# Substitutions in a minibinder against a CdiI C-terminal domain-containing protein

The target was a CdiI C-terminal domain-containing protein from Actinomycetes.

Target sequence: MFRIAFSDHHDRADDFDGLVGKIVAGGLDETFEAPIGKWTQSDYESSWRGELLSLLRGEDVAVLLTVTIDPREANWLRGYTLYRFGDEVRIQERMFLMDELDHGFDLRNPSNFASRYESVNENGRRISEWVVSLADIRRFLESEC

Starting minibinder: SNRFLFILLKYSLEFLKRRFKKMNESIKPFVKAIIKDIMKSDLSEEEKAKIAKFLFENRDDPEKIISFLEELIK

Backbone model:
Amino acid sequence: MFRIAFSDHHDRADDFDGLVGKIVAGGLDETFEAPIGKWTQSDYESSWRGELLSLLRGEDVAVLLTVTIDPREANWLRGYTLYRFGDEVRIQERMFLMDELDHGFDLRNPSNFASRYESVNENGRRISEWVVSLADIRRFLESEC
Amino acid sequence: SNRFLFILLKYSLEFLKRRFKKMNESIKPFVKAIIKDIMKSDLSEEEKAKIAKFLFENRDDPEKIISFLEELIK
Repeated sequence: MFRIAFSDHHDRADDFDGLVGKIVAGGLDETFEAPIGKWTQSDYESSWRGELLSLLRGEDVAVLLTVTIDPREANWLRGYTLYRFGDEVRIQERMFLMDELDHGFDLRNPSNFASRYESVNENGRRISEWVVSLADIRRFLESEC
Repeated sequence: SNRFLFILLKYSLEFLKRRFKKMNESIKPFVKAIIKDIMKSDLSEEEKAKIAKFLFENRDDPEKIISFLEELIK
């Protein structure tokens, strides 16, 4: 099963207002707080949908941002990277660090923030990841019509 | 004001607490990024130096970094 959605609707009174969302993916079941300011709720939802559709269309990687800040001011962003291996999708939460991006933060193209897939980090430990099918993603997108 | 800094530190701390043993990111570049946020902030030069020194000296110790950030944003 795959799902990403906001749990609450929240008026944007200032840059600290956030919306609580939830991601469910295989054994993953987490809440997140998405700051509202640089992106509205609709901006997050439209970006997620576009990225997920790109996987169905044949792209090997998608990025679902959950923390967006003005790229001129941010040293990082935060979100989930989805790596496609055939019909299998492997999901890892990432902090996307400015110093590690060749092109900086272009929020229109979040898949460009992804590094190549790694299952083990520099310290020899397995990276936390969750696995869903491409069919789970298709089913989610069809249910959000 | 320091509001923007504390937002950045909050999200960094939450990520570290969830993932620090099993994350893609190496702890040292991550601590370096936090130090950059501190140095760009509206904190006094004395506060910046004190915080940056602690973070740099303890950059190999995720538990010390987490505990320090928890106290800093409390």

All structures and effects on binding described here were computed, not measured.

## Step 1: Arg3→Val/Met23→Val

Arg3, in the binder's first helix, grazed the target's Asp15 and Phe16, while Met23, in the following loop, made a backbone hydrogen bond to target Asn121. The variant ranked far lower than the starting design, which remained the running best. No reliable complex emerged, and those modest contacts did not explain why.

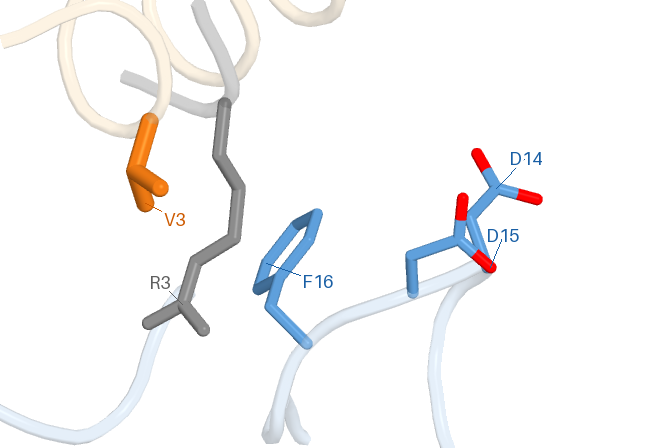
Arg3→Val near target Asp14, Asp15 and Phe16, with the old side chain gray, the new one orange and target residues blue. Each close-up shows one of several predicted models, with close polar atoms joined by dashes; some don't hold up in repeat predictions, and the text doesn't count them.

## Step 2: Tyr11→Lys/Phe30→Leu

The binder's Tyr11 lay against target Glu33, Pro35 and Val67 and hydrogen-bonded to Arg78 through backbone. Phe30, in the second helix, rested on target Met95. Changing both left the design ranked far lower, without a dependable binding mode. A charge beside proline and valine may have been costly, as may the loss of the Phe30 ring.

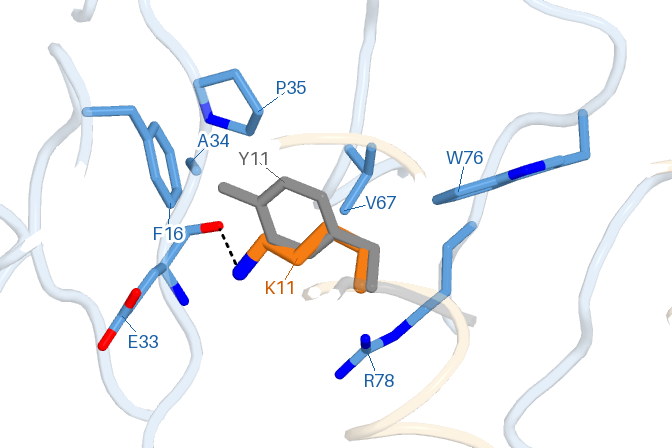
Tyr11→Lys among target Phe16, Glu33, Pro35, Val67, Trp76 and Arg78.

## Step 3: Ala33→Arg

Ala33, in the binder's second helix, only brushed the target's Asn75, Trp76 and Leu97. With arginine there, the design ranked far lower and could not be docked convincingly. The alanine's light contacts may have reflected a tight gap with little room beyond a methyl group.

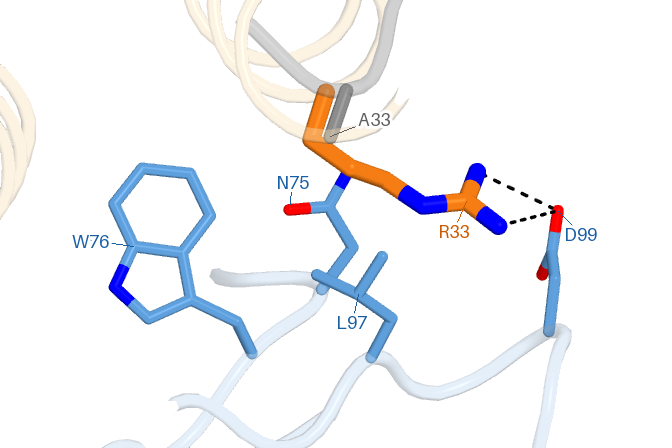
Ala33→Arg beside target Asn75, Trp76, Leu97 and Asp99.

## Step 4: Phe30→Trp

This substitution enlarged the binder ring that sat on target Met95. It ranked far lower, and the placement of the binder became uncertain. Since nothing else changed, aromatic character alone was evidently insufficient, and the position probably depended on phenylalanine's particular size and shape.

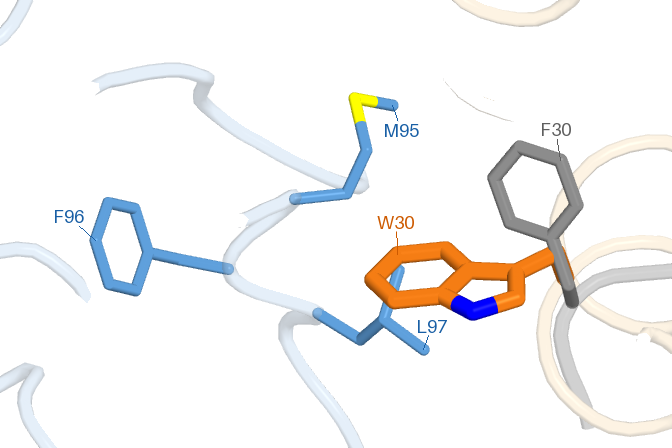
Phe30→Trp, laid onto the earlier design's pose, near target Met95, Phe96 and Leu97.

## Step 5: Tyr11→Leu/Lys22→Gly

Tyr11 covered the target's Glu33, Pro35 and Val67. Lys22, in the binder loop, ran along target Arg126, Ile127 and Ser128, sharing a main-chain hydrogen bond with the serine. Together the substitutions ranked far higher and became the running best.

Leu11 gave up Glu33, kept Pro35, Val67 and the backbone bond to Arg78, and added Phe16 and Trp76. Gly22 made no lasting contact. Elsewhere, binder Phe6 and Lys10 reached target Asp15, and Phe30 reached Leu97. Leucine plausibly sat better in this hydrophobic pocket, although glycine's flexibility could also have helped.

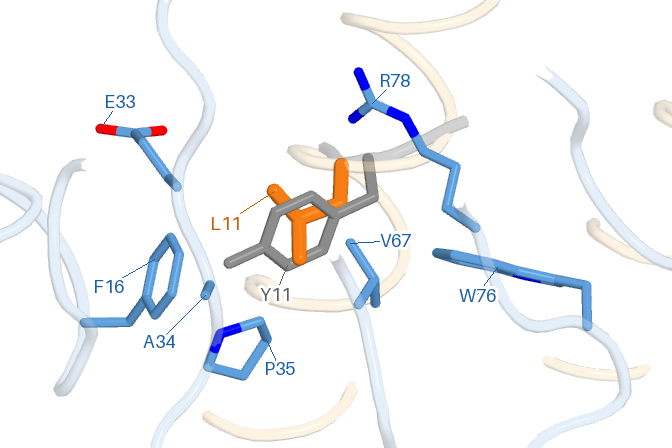
Tyr11→Leu with target Phe16, Glu33, Pro35, Val67, Trp76 and Arg78.

## Step 6: Phe6→Ala/Leu11→Ile

The binder's Phe6 leaned on target Asp15, and Leu11 occupied the pocket just described. This pair ranked far below the running best. Ala6 no longer engaged the target, Ile11 lost Pro35 and the backbone bond to Arg78, and binder Ser12 came away from target Trp76. Isoleucine branches nearer the backbone and may have fitted less well, but its effect could not be separated from that of Ala6.

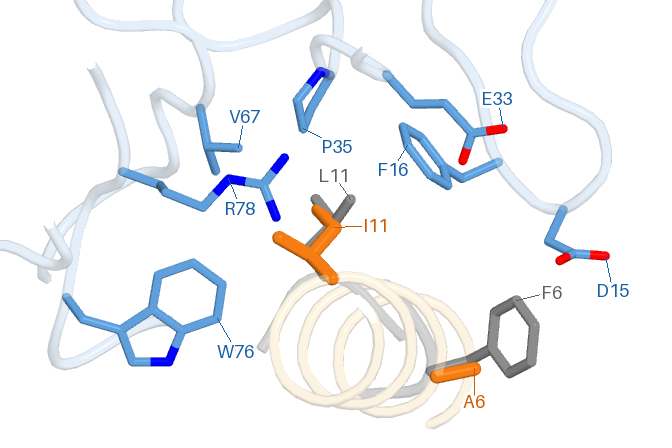
Phe6→Ala/Leu11→Ile near target Asp15, Phe16, Pro35, Val67, Trp76 and Arg78.

## Step 7: Arg18→His/Phe30→Val

Binder Arg18 formed a salt bridge with target Glu30 and hydrogen-bonded to the Thr31 backbone, despite the like charge of Arg78 nearby. Phe30 now covered target Met95 and Leu97. The result ranked far lower, with no trustworthy arrangement of the chains. Histidine, shorter and mostly neutral, would struggle to replace that salt bridge, and valine would cover less hydrophobic surface. Either could have been responsible.

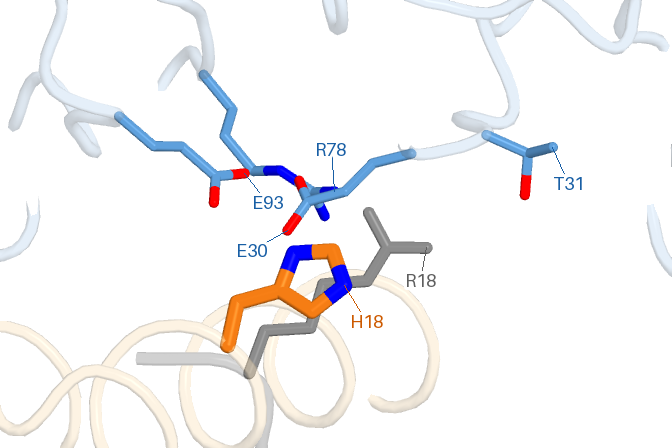
Arg18→His near target Glu30, Thr31, Arg78 and Glu93.

## Step 8: Phe4→Tyr/Asp37→Ala

Phe4 touched the target's loop residues Ile69 and Glu73, while Asp37, in the binder's second helix, hydrogen-bonded to target Asn75 and Trp76. The design ranked lower. Tyr4 kept the same partners, but Ala37 only skimmed Asn75. Binder Lys36 also lost its packing on Asn75, and Ser12 left Trp76, though Ala33 gained a backbone bond to Asn75. Removing the carboxylate's hydrogen bonds seemed the likelier cost.

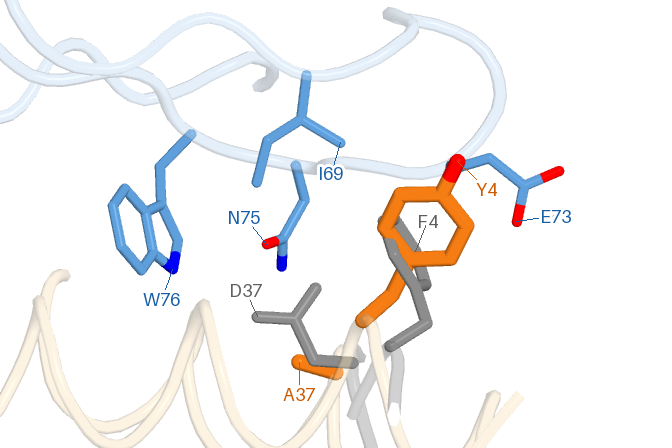
Phe4→Tyr/Asp37→Ala beside target Ile69, Glu73, Asn75 and Trp76.

## Step 9: Glu14→Arg

The binder's Glu14 sat between opposite target charges, paired with Arg78 but close to Glu33. Reversing its charge ranked far lower. Arg14 did form a salt bridge with Glu33, but the one with Arg78 was gone. Binder Phe6 and Ser12 lost their contacts, while Leu8 picked up target Ala74, suggesting that the helix had shifted. Arg78 appeared to be the more valuable partner.

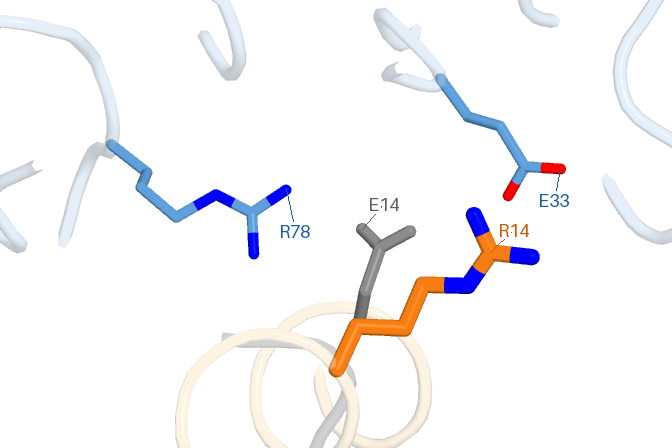
Glu14→Arg with target Glu33 and Arg78.

## Step 10: Leu11→Tyr/Lys36→Glu

Binder Leu11 filled the hydrophobic pocket, and Lys36 lay on target Asn75 while pairing with Asp99. The combination ranked far lower and yielded no credible complex. Glutamate would be expected to repel Asp99, and tyrosine may have undone the closer fit seen with leucine.

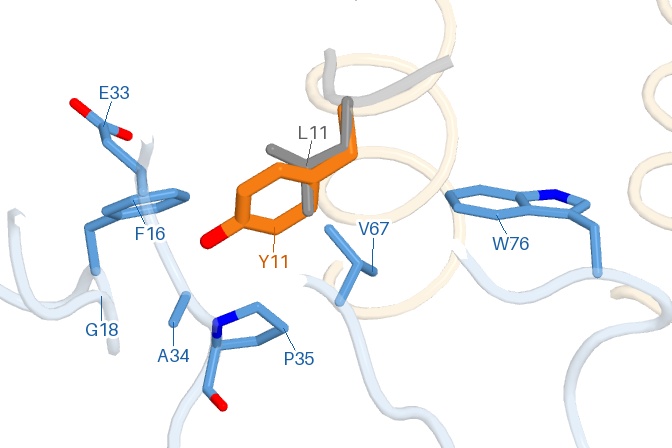
Leu11→Tyr among target Phe16, Glu33, Pro35, Val67 and Trp76.

## Step 11: Glu14→Trp/Asp37→Ser

Both binder carboxylates had polar partners on the target: Arg78 for Glu14, and Asn75 and Trp76 for Asp37. Without them the design ranked far lower, and its docking was unresolved. Tryptophan, like arginine before it, could not supply a negative charge to Arg78, and the shorter serine may have added to the loss.

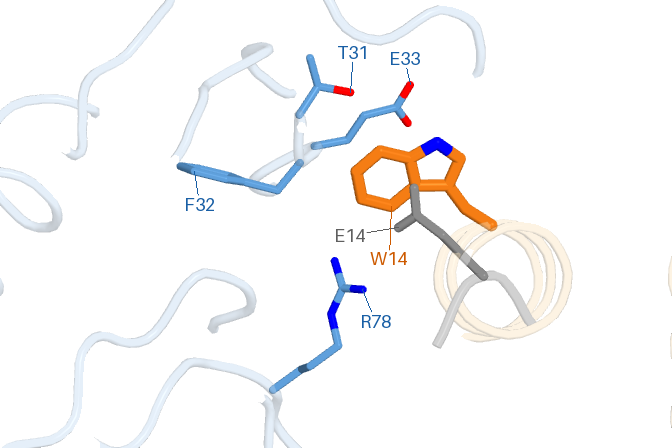
Glu14→Trp near target Thr31, Phe32, Glu33 and Arg78.

## Step 12: Phe15→Tyr/Ile27→Val

The binder's Phe15 lay across the target's strands at Arg78, Glu93, Arg94 and Met95, whereas Ile27 had no persistent target partner. This variant ranked lower. Tyr15 retained all four neighbours and added a hydrogen bond to the Glu93 backbone, so the contacts did not explain the decline. Burying a hydroxyl may have carried a cost, or Val27 may have weakened the binder's own packing.

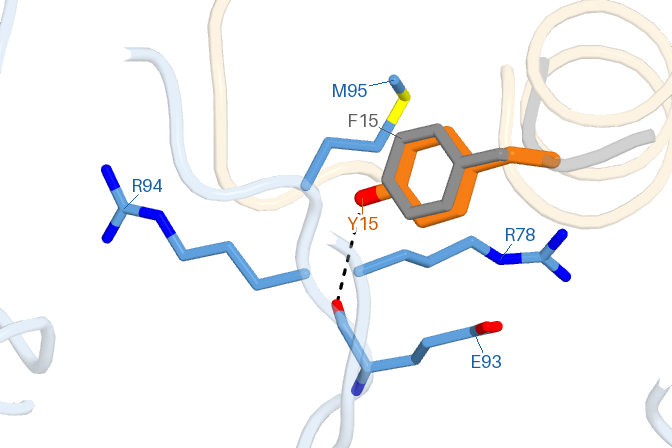
Phe15→Tyr against target Arg78, Glu93, Arg94 and Met95.

## Step 13: Phe4→Arg/Leu11→Tyr

Binder Phe4 rested on target Ile69 and Glu73, and Leu11 on Phe16, Pro35, Val67 and Trp76. Their replacement ranked far lower. Arg4 traded its packing for a salt bridge with Glu73, while Tyr11 regained Glu33 but lost Phe16. Binder Phe6 and Ser12 also disengaged, and new contacts from Met23 and Asn24 in the loop did not compensate. This again suggested a preference for leucine at position 11, though Arg4 may have shared the blame.

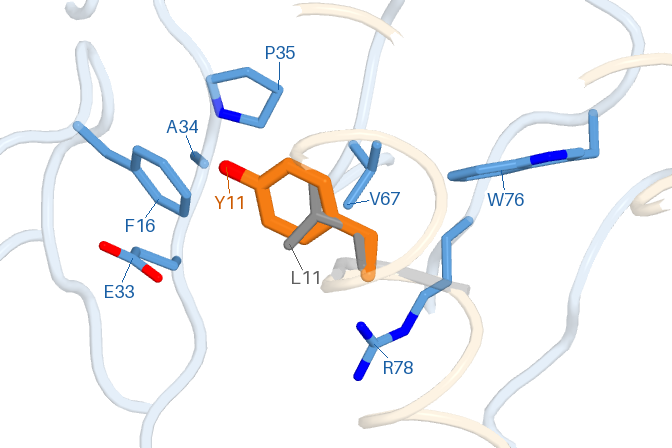
Leu11→Tyr with target Phe16, Glu33, Pro35, Val67, Trp76 and Arg78.

## Step 14: Ala33→His

The binder's Ala33 was still only lightly in touch with target Asn75, Trp76 and Leu97. Histidine ranked far lower. It hydrogen-bonded to Asn75 and pressed against Asn75, Leu97 and Asp99, yet binder Ser12 lost target Trp76. Taken with the arginine result, this suggested that bulk here disturbed the seating of the helices, whatever local contacts it added.

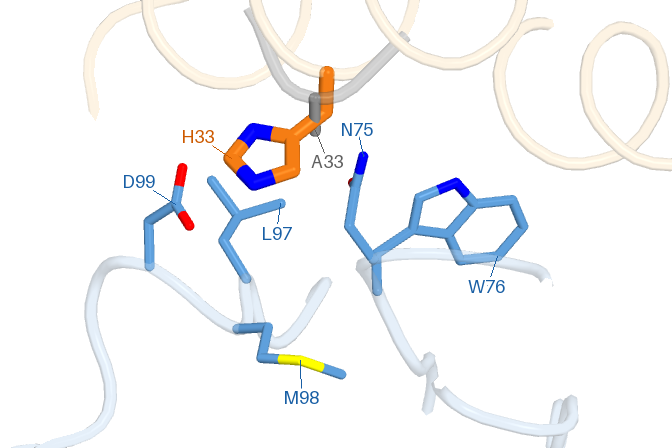
Ala33→His beside target Asn75, Trp76, Leu97, Met98 and Asp99.

## Step 15: Leu8→Tyr/Phe15→Tyr

Binder Leu8 spanned the target's Ile69 and Trp76, and Phe15 covered Arg78 and Glu93 through Met95. The two tyrosines ranked lower than the running best. Tyr8 held only Trp76, binder Ser12 lost that same residue, and Tyr15 kept its neighbours without the extra hydrogen bond. Both designs carrying Tyr15 had now declined, consistent with an unhelpful hydroxyl, although neither tested it alone.

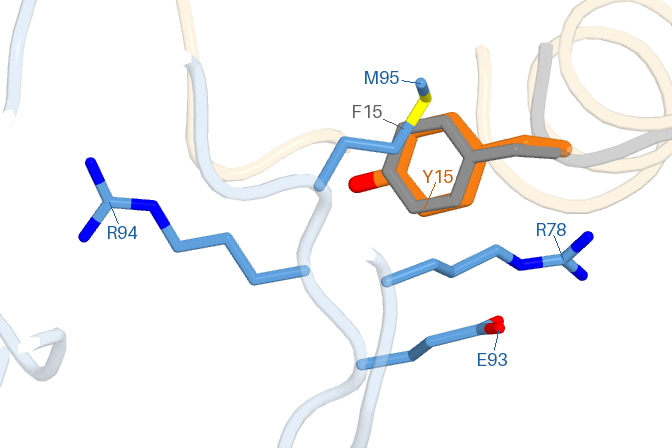
Phe15→Tyr near target Arg78, Glu93, Arg94 and Met95.

## Step 16: Lys10→Arg/Asp37→Ser

The binder's Lys10 formed salt bridges with target Asp15 and Glu33 and touched Phe16, while Asp37 bonded to Asn75 and Trp76. A lower ranking followed. Arg10 retained only Asp15, and Ser37 only Asn75. As in step 8, binder Ser12 and Lys36 lost packing and Ala33 gained a backbone bond to target Asn75. Each original side chain had tied several target residues together, which its replacement apparently could not do.

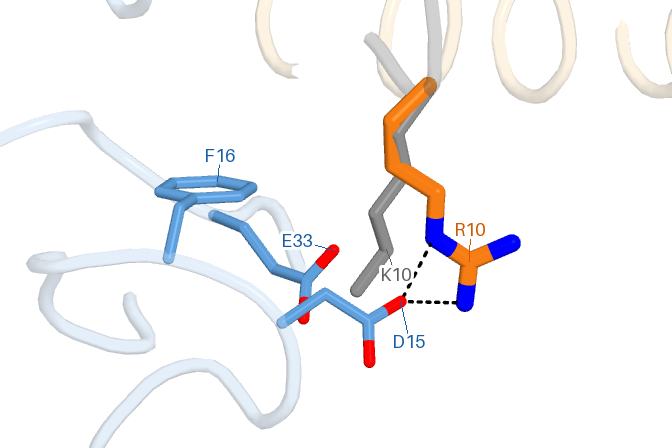
Lys10→Arg with target Asp15, Phe16 and Glu33.

## Step 17: Ile7→Met/Ser12→Ala

In the binder's first helix, Ile7 touched target Phe16, and Ser12 touched Trp76 and Met95. The design ranked higher and took over as the running best. Met7 reached Pro35 as well as Phe16, and Ala12 kept only Trp76. Methionine's longer reach and alanine's nonpolar, helix-favoring character could each have helped. Binder Phe6 lost target Asp15, so that contact seemed dispensable.

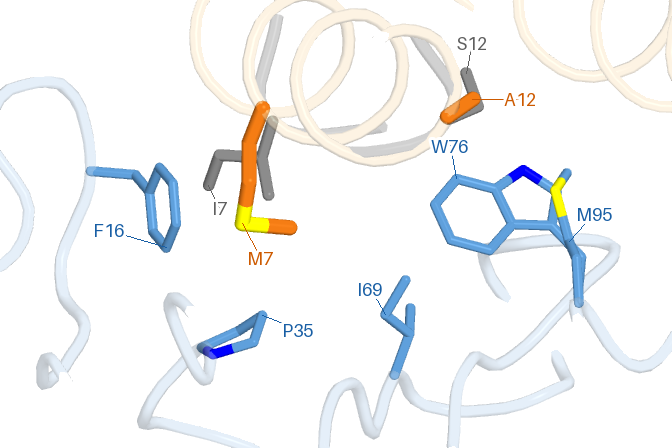
Ile7→Met/Ser12→Ala near target Phe16, Pro35, Ile69, Trp76 and Met95.

## Step 18: Gly22→Ala/Ser26→Asp

In the binder loop, Gly22 had no regular target partner and Ser26 just grazed target Glu122. The ranking was essentially unchanged, so the running best stayed. Ala22 made a backbone hydrogen bond to target Asn121, while Asp26 put a negative charge near Glu122. The effects may have cancelled, or both may have been small.

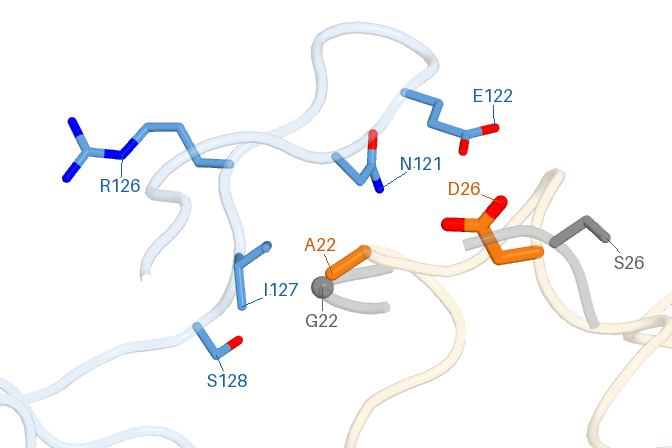
Gly22→Ala/Ser26→Asp beside target Asn121, Glu122, Arg126, Ile127 and Ser128.

## Step 19: Pro29→Lys

Pro29, early in the binder's second helix, made only glancing contact with target Leu97 and Glu100. Lysine ranked higher and was carried forward. It lay along Glu100, in a target helix, and formed a salt bridge with it. The binder loop also engaged, with Gly22 making a main-chain bond to target Ser128 and Asn24 contacting Arg94 and Glu118, although Phe30 lost Leu97. The new charge pair probably helped, and removing proline may have let the loop settle.

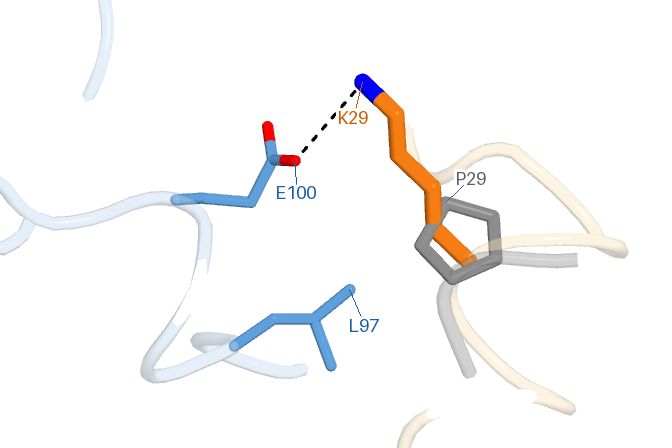
Pro29→Lys near target Leu97 and Glu100.

## The final design

The best design overall carried Ile7→Met/Tyr11→Leu/Ser12→Ala/Lys22→Gly/Pro29→Lys. It ranked far higher than the start, and its interface was predicted with confidence.

Final sequence: SNRFLFMLLKLALEFLKRRFKGMNESIKKFVKAIIKDIMKSDLSEEEKAKIAKFLFENRDDPEKIISFLEELIK

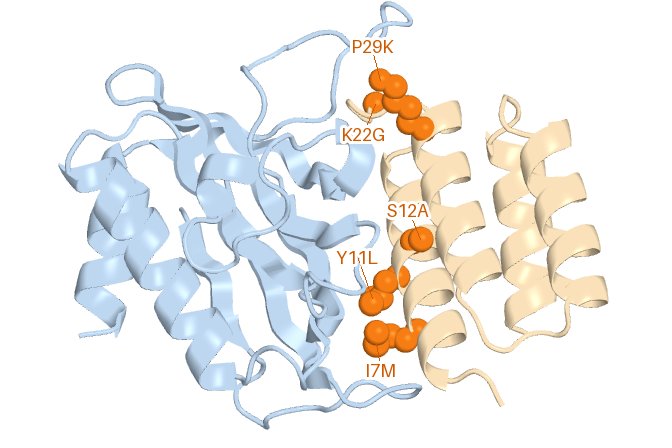
The final complex, with the target pale blue, the binder pale orange and side chains that differ from the start as orange spheres.

## What this target wants from a binder

The predictions favored a nonpolar first-helix face over the target's Phe16, Pro35, Val67, Ile69 and Trp76, with binder Leu11 central and Phe4, Met7, Leu8 and Ala12 around it. They also favored phenylalanine at binder positions 15 and 30, both against target Met95, and a small residue at 33. Many of these preferences rested on paired substitutions and remained tentative.

Around this core, the favored design matched binder charges to target charges: Lys10 to Asp15 and Glu33, Glu14 to Arg78, Arg18 to Glu30, Lys29 to Glu100 and Lys36 to Asp99. Binder Arg19, never varied, paired with target Glu30 and Glu93, and Asp37 hydrogen-bonded to Asn75 and Trp76.

The clearest things to avoid, each tested alone, were bulk at binder position 33, tryptophan at 30 and charge reversal at 14. Designs that replaced Leu11, shortened Asp37 or added a hydroxyl to Phe15 also ranked lower, even when they gained new contacts.